Nanobody mutations against a bacterial Gfo/Idh/MocA-like oxidoreductase domain

A glutamate, set between a loop and a short, largely hydrophobic strand, marked the site studied here. The target was a bacterial Gfo/Idh/MocA-like oxidoreductase N-terminal domain-containing protein, possibly represented by just one domain, and the binder was a nanobody. All structures were models, and every verdict on binding was a prediction drawn from them rather than a measurement.

Target sequence: MQKSKVGIIGCGKISGIYLQRCKLFEILDVVACADIDIEKAKKRVKEFNVPKACSVEELLCDGEIEIIVNLTIPQAHAEENVGQR

Starting nanobody: QVQLQESGGGLVQTGGSLRLSCKASGRTSSLTAMAWSRQAPGKQREFVASIASIGDFPYYSGSVKGRFTVSRDNAKETVYLQMNDLKPEDSAVYYCAAVGGGIIARRVEFFAYWGRGTQVTVSS

In silico complex, binder last:
Amino acid sequence: MQKSKVGIIGCGKISGIYLQRCKLFEILDVVACADIDIEKAKKRVKEFNVPKACSVEELLCDGEIEIIVNLTIPQAHAEENVGQR
Amino acid sequence: QVQLQESGGGLVQTGGSLRLSCKASGRTSSLTAMAWSRQAPGKQREFVASIASIGDFPYYSGSVKGRFTVSRDNAKETVYLQMNDLKPEDSAVYYCAAVGGGIIARRVEFFAYWGRGTQVTVSS
């Protein structure tokens, strides 16, 4: 089964839950994480063994990424429990 | 819950231009990206271009980059595709597509809503 390459924008609290769930799905391959605060991106890529931490612009310009999930906007949080998780 | 309606298709000569429009209605505040795809007879549907609802980040397939421009008018809930330097291989039915939930999709498989399409025919 060919995996879909995924990029994550927003490496704060909600990204941990999202990355954990993506690891459970064999059809998803998270290949990059981005944040305005690059240290947050570096932390998440190390924690979840993601190949790349990069800037938001670098992620958006990466033509290999097939789907981008932007966790920094309200629409992305609609199905998430408020607070800790 | 989201309806998409394309317009602006037609017949144009090689080298000409067309501008397609896609108006979204319904629960449009949930949308995070809109896109164009196309399908020529006997071929699979092909991704053309997408644009995020926030940040104005367009993305293009290699076959149209430099010739097509995707844009949004948020006040009108409308996305446009300006097609310049048209070639016969651009002839197809062009479909508008959309997705929500923070997703910015770059493959046709990742869009949840689809329009009925508008025909573009480029004559030699």

Numbering runs sequentially along each chain, without an antibody scheme. In the starting model, the nanobody's CDR3 lay along the target strand, with Gly102, Ile104 and Arg106 making backbone hydrogen bonds to target Asn70, Ile68 and Glu66, respectively. CDR2 reached target Leu60, Gly63 and Ile73, and CDR1 met target Gln75. Each variant was compared with the parent sequence, meaning the best design up to that point. All mutations were in the nanobody.

The first variant, F110W, enlarged a CDR3 ring that rested against target Ser4 and Ile67. Predicted binding was essentially unchanged, and the parent sequence stayed. Tryptophan kept the Ile67 contact and exchanged Ser4 for Leu28, suggesting that this surface could accommodate either aromatic ring.

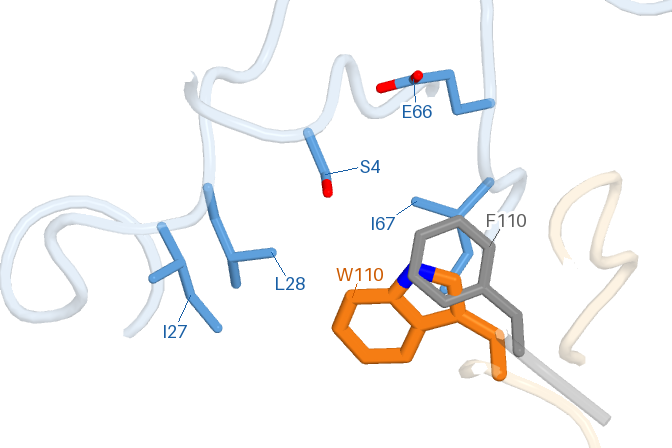
F110W near target Ser4, Leu28 and Ile67, with the old side chain in gray, the new one in orange and target residues in blue. These views use one predicted model apiece and draw its polar contacts as dashes; the discussion ignores those that don't recur across predictions.

S29T added a methyl group to a CDR1 serine that had a backbone hydrogen bond with target Gln75. The calculation showed no real preference, so serine remained. Threonine only grazed Gln75, which implied that the hydrogen bond contributed little.

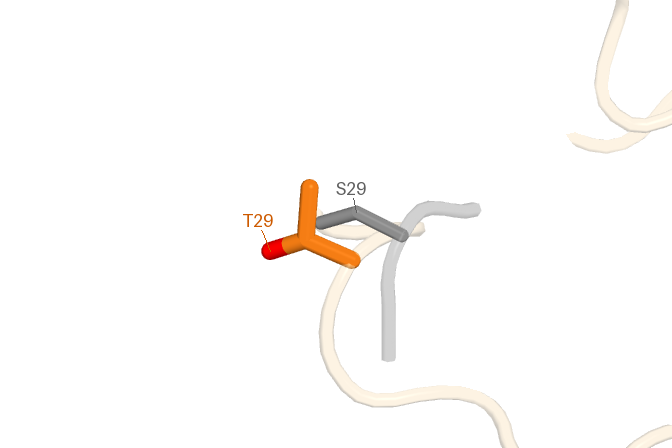
S29T, with no target residue near enough to be drawn.

R107G removed a CDR3 side chain that lay against target Glu66 and formed a salt bridge with it. The predicted effect was negative, and the mutation was dropped. Glycine hardly reached Glu66. The loss of both charge pairing and contact surface was the likely cause, perhaps compounded by a more flexible loop.

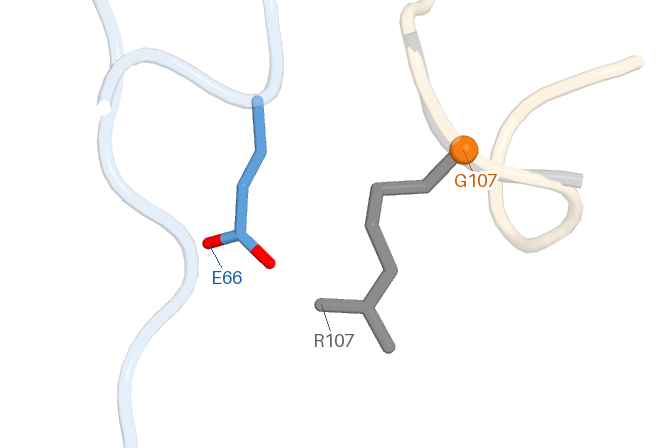
R107G beside target Glu66.

F110Q put a polar amide in place of the ring touching target Ser4 and Ile67. It was strongly disfavored by the calculation and discarded. No reliable bound arrangement emerged, so its contacts could not be read. Since tryptophan had been tolerated, the position probably needed a broad nonpolar face against Ile67.

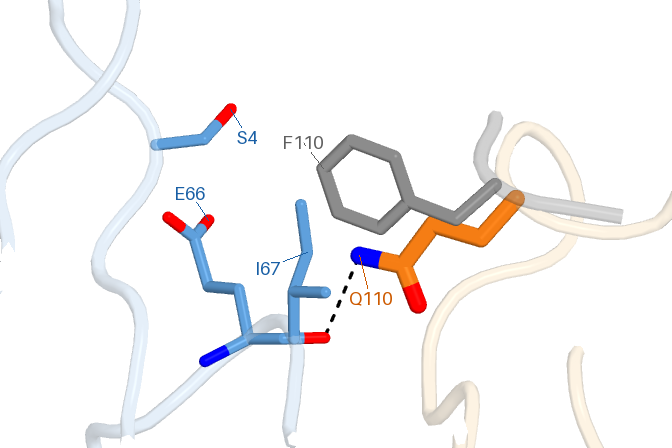
F110Q with target Ser4, Glu66 and Ile67.

I103V shortened a CDR3 side chain in contact with target Ile67. Predicted binding stayed about level, and isoleucine was retained. Valine still reached Ile67, so the extra carbon of isoleucine apparently added little.

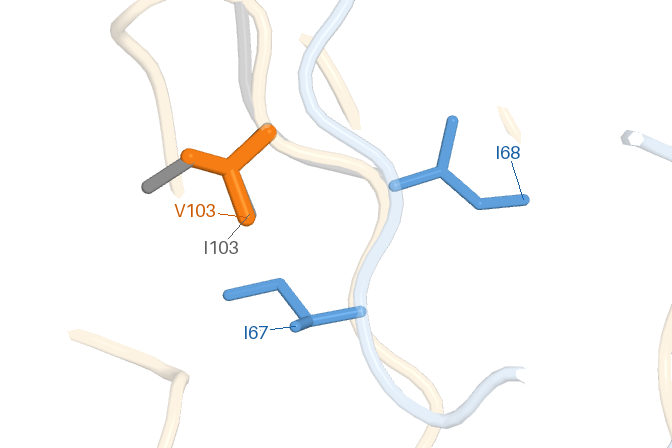
I103V next to target Ile67 and Ile68.

L31I shifted the branch point of a CDR1 residue that only brushed target Gln75. The predicted effect was neutral, leaving the parent sequence in place. Isoleucine made no lasting contact with the target, as might be expected at the margin of an interface.

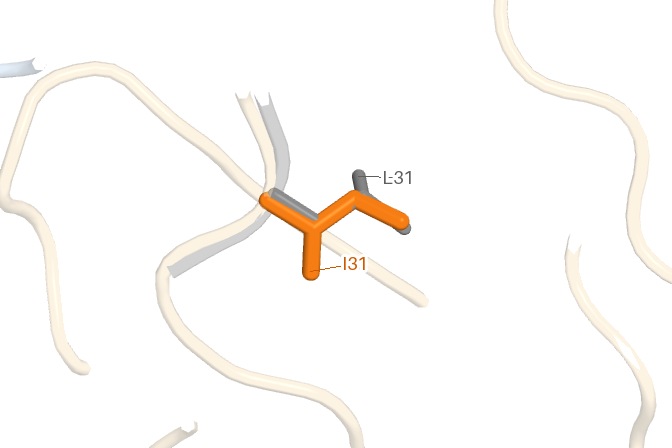
L31I, with no target residue within drawing range.

R107F replaced the arginine paired with target Glu66 by an aromatic ring. It was predicted to weaken binding severely and was set aside. The complex could not be modeled with confidence. Like glycine, phenylalanine offered the carboxylate no positive charge, and its rigid bulk may also have fitted poorly, which would explain the larger penalty.

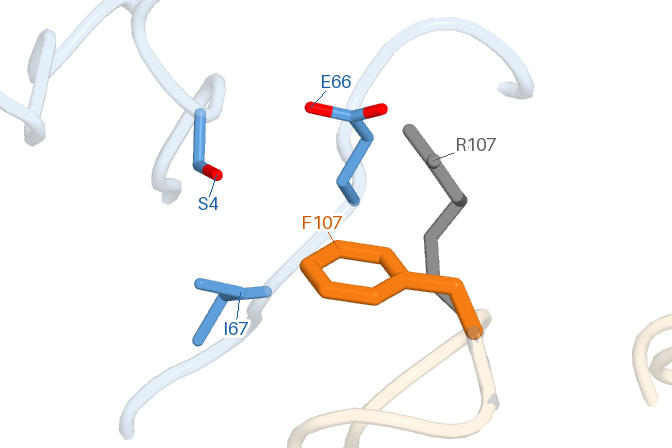
R107F with target Ser4, Glu66 and Ile67.

G55R introduced a long, positive side chain at a CDR2 position with no consistent target contact. Predicted binding was improved, and this variant became the parent sequence. Arg55 lay against Val56 and formed a salt bridge with Glu57, both in a target helix. Nearby, nanobody Ile54 gained contact with target Leu60 and nanobody Phe57 with target Cys61, while Thr32 in CDR1 left target Gln75. Arginine probably suited this spot because its hydrocarbon stem could cover the valine while its tip met the acid.

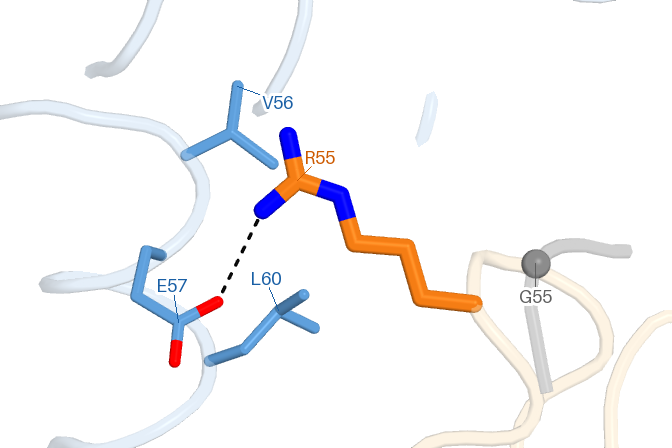
G55R facing target Val56, Glu57 and Leu60.

F110W was then tested on this new background, where Phe110 touched target Ile67. Again predicted binding barely moved, and the mutation was not adopted. Tryptophan added contact with target Leu28, but the extra surface evidently brought no net benefit.

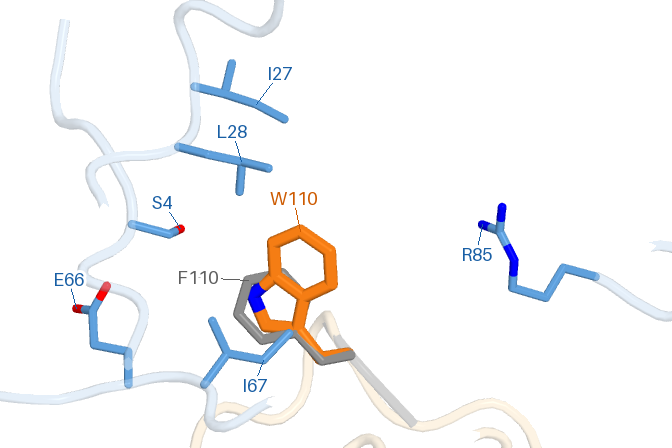
F110W among target Ser4, Leu28, Glu66, Ile67 and Arg85.

R55G/F57Y/A112D combined three mutations. Arg55 had engaged target Val56 and Glu57, Phe57 had covered target Leu60 and Cys61, and Ala112 in CDR3 had no regular partner. The calculation disfavored the combination, and none of it was kept. Asp112 formed a salt bridge with target Arg85, but Gly55 made no stable contact, Tyr57 held only Leu60, and nanobody Ile54 lost Leu60. Undoing the earlier gain at position 55 was a plausible cause, although this variant could not separate the three effects.

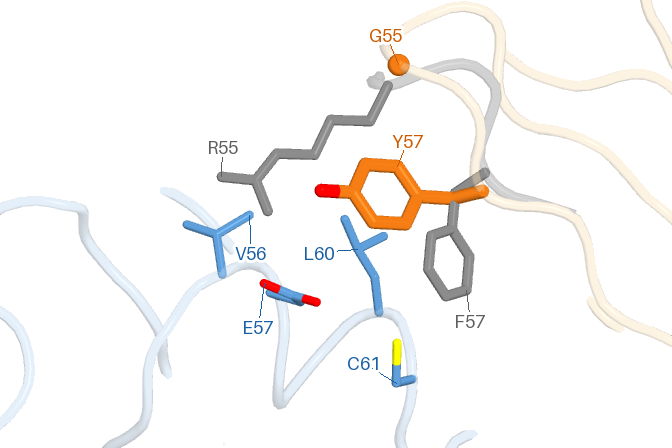
The R55G and F57Y mutations with target Val56, Glu57, Leu60 and Cys61.

R106F changed a CDR3 arginine that hydrogen-bonded to the backbone of target Leu60, Asp62 and Ile65, and that met Glu66 through both close contact and backbone pairing. The predicted effect was strongly negative, so arginine stayed. Phenylalanine touched target Ile65, Glu66 and Ile68 but made none of those hydrogen bonds. In CDR2, Ile54 lost target Leu60, and Tyr59 left target Gly63 to bond with the Leu60 backbone. Arginine's guanidinium group can donate to several backbone carbonyls at once, a role that a nonpolar ring presumably could not fill.

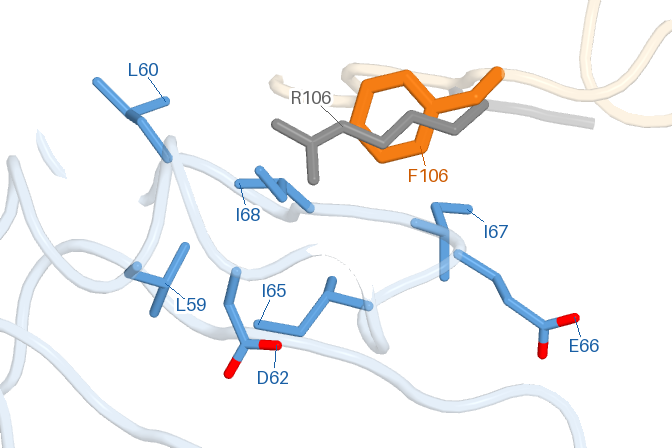
R106F beside target Leu60, Asp62, Ile65, Glu66 and Ile68.

F57Y, on its own, added a hydroxyl to the CDR2 ring lying over target Leu60 and Cys61. Predicted binding was about the same, and the parent sequence stood. Tyrosine preserved both contacts, suggesting that the ring did the work and that this mutation alone did not account for the triple variant's decline.

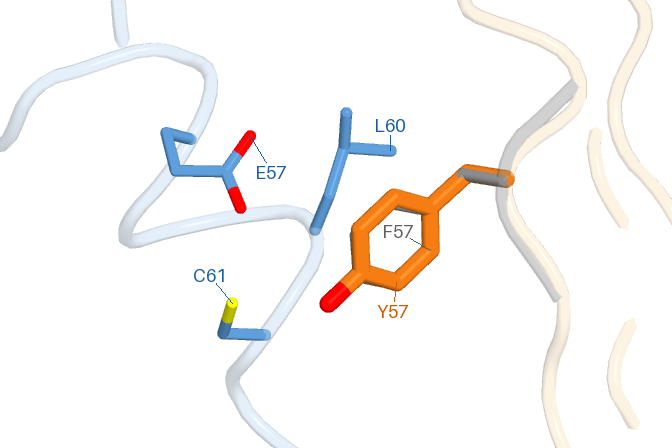
F57Y against target Glu57, Leu60 and Cys61.

R106G removed the side chain that bonded to the backbone of target Leu60, Asp62 and Ile65 and leaned on Glu66. Predicted binding was sharply reduced, and the variant was rejected. Modeling gave no trustworthy placement of the nanobody. With both a large and a minimal replacement faring badly, arginine's hydrogen bonding seemed more important than size alone.

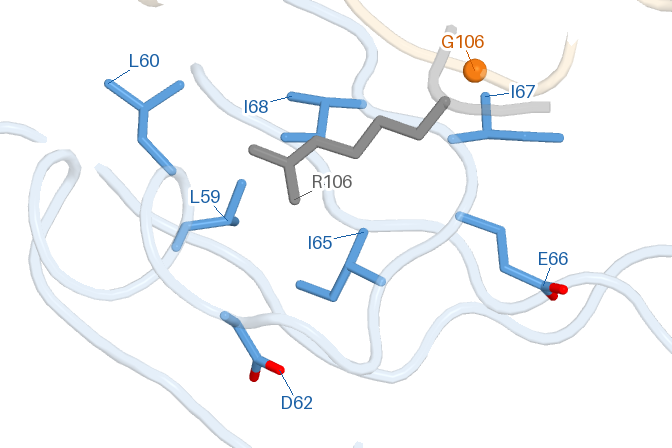
R106G with target Leu60, Asp62, Ile65 and Glu66.

I54L/E109R/F110W altered two loops together. In CDR2, Ile54 had touched target Leu60; in CDR3, Glu109 had no persistent contact and Phe110 rested on target Ile67. The set was favored by the calculation and became the parent sequence. Leu54 kept Leu60, Arg109 hydrogen-bonded to target Ser4, and Trp110 contacted target Leu28 and Ile67 while hydrogen-bonding to Glu66. Exchanging a negative charge for a positive one in a loop near Glu66 may have helped. F110W alone had been neutral, so the gain probably involved the other mutations or their combination, but none could be credited individually.

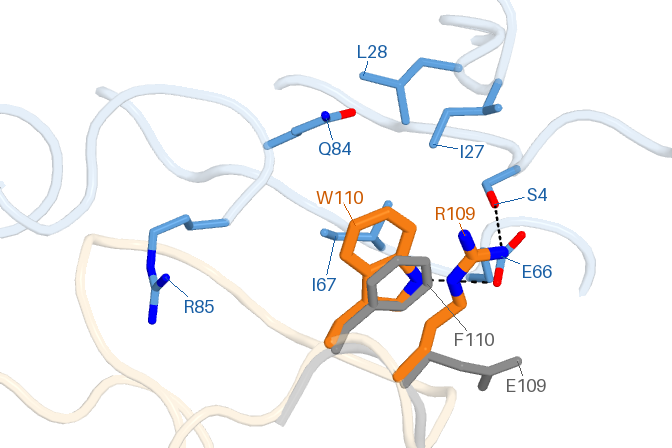
The E109R and F110W mutations near target Ser4, Leu28, Glu66 and Ile67.

F57Y was tried on this background too, with Phe57 still against target Leu60 and Cys61. It made no appreciable difference to predicted binding, and phenylalanine remained. Tyrosine held the same contacts, and its hydroxyl again appeared to add nothing.

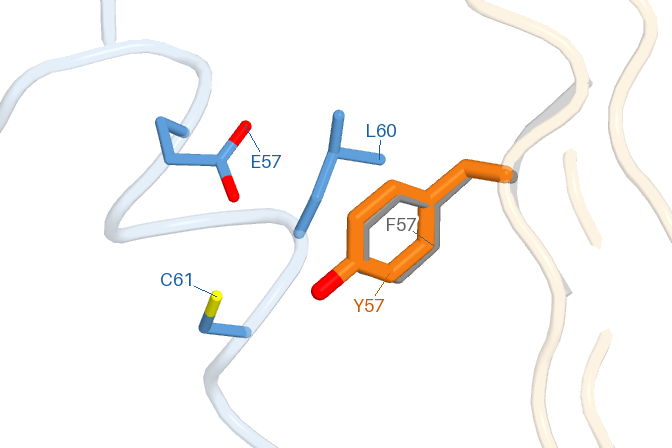
F57Y alongside target Glu57, Leu60 and Cys61.

I103E placed a negative charge at the CDR3 position touching target Ile67. It was predicted to strengthen binding and was carried forward. Glu103 kept Ile67, reached target Val82 and formed a salt bridge with target Arg85. Nanobody Trp110 traded target Leu28 for Val82, while Arg109 lost its bond to target Ser4 and Arg106 its bond to target Ile65. Glutamate's methylene groups likely supplied the modest nonpolar contact needed here, as valine had, while its carboxylate added a charge pair.

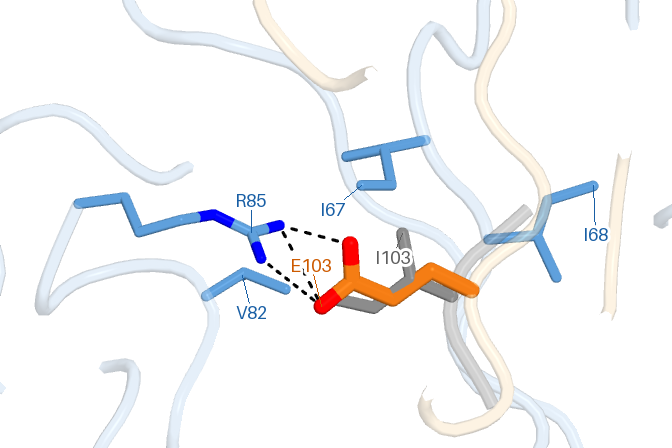
I103E with target Ile67, Val82 and Arg85.

That variant was the best overall, carrying I54L/G55R/I103E/E109R/F110W. Its predicted binding was greatly improved over the start, and its interface was modeled with confidence.

Final nanobody: QVQLQESGGGLVQTGGSLRLSCKASGRTSSLTAMAWSRQAPGKQREFVASIASLRDFPYYSGSVKGRFTVSRDNAKETVYLQMNDLKPEDSAVYYCAAVGGGEIARRVRWFAYWGRGTQVTVSS

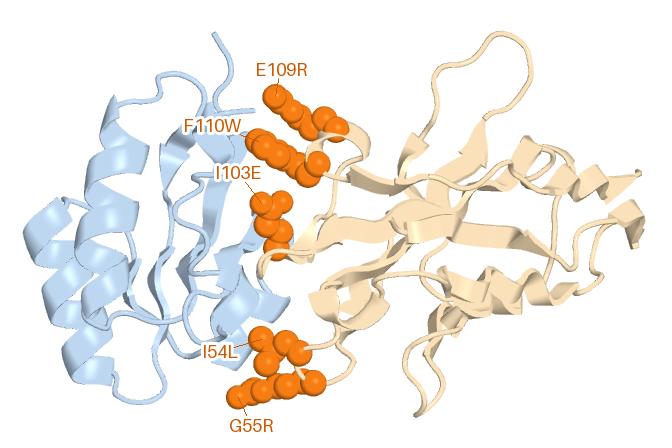
The whole final complex, with the target in pale blue, the nanobody in pale orange and side chains that differ from the start as orange spheres.

Overall, the predictions favored a CDR3 paired backbone to backbone with target Glu66, Ile68 and Asn70, supported by specific side chains. They called for arginine at nanobody position 106 to bond with the target backbone at Leu60 and Asp62, arginine at 107 beside target Glu66, and phenylalanine or tryptophan at 110 over target Ile67. Glutamate was preferred at 103, where it could reach target Arg85. In CDR2 they favored arginine at 55 against target Val56, and accepted either phenylalanine or tyrosine at 57 over target Leu60 and Cys61. The salt bridges of Arg55 and Arg107 were absent from the final model, so those residues' value may not have rested on a fixed ion pair. Conservative CDR1 mutations offered no predicted gain. The choices to avoid, by these calculations, were glycine or phenylalanine at 106 or 107, glutamine at 110, and a return to glycine at 55.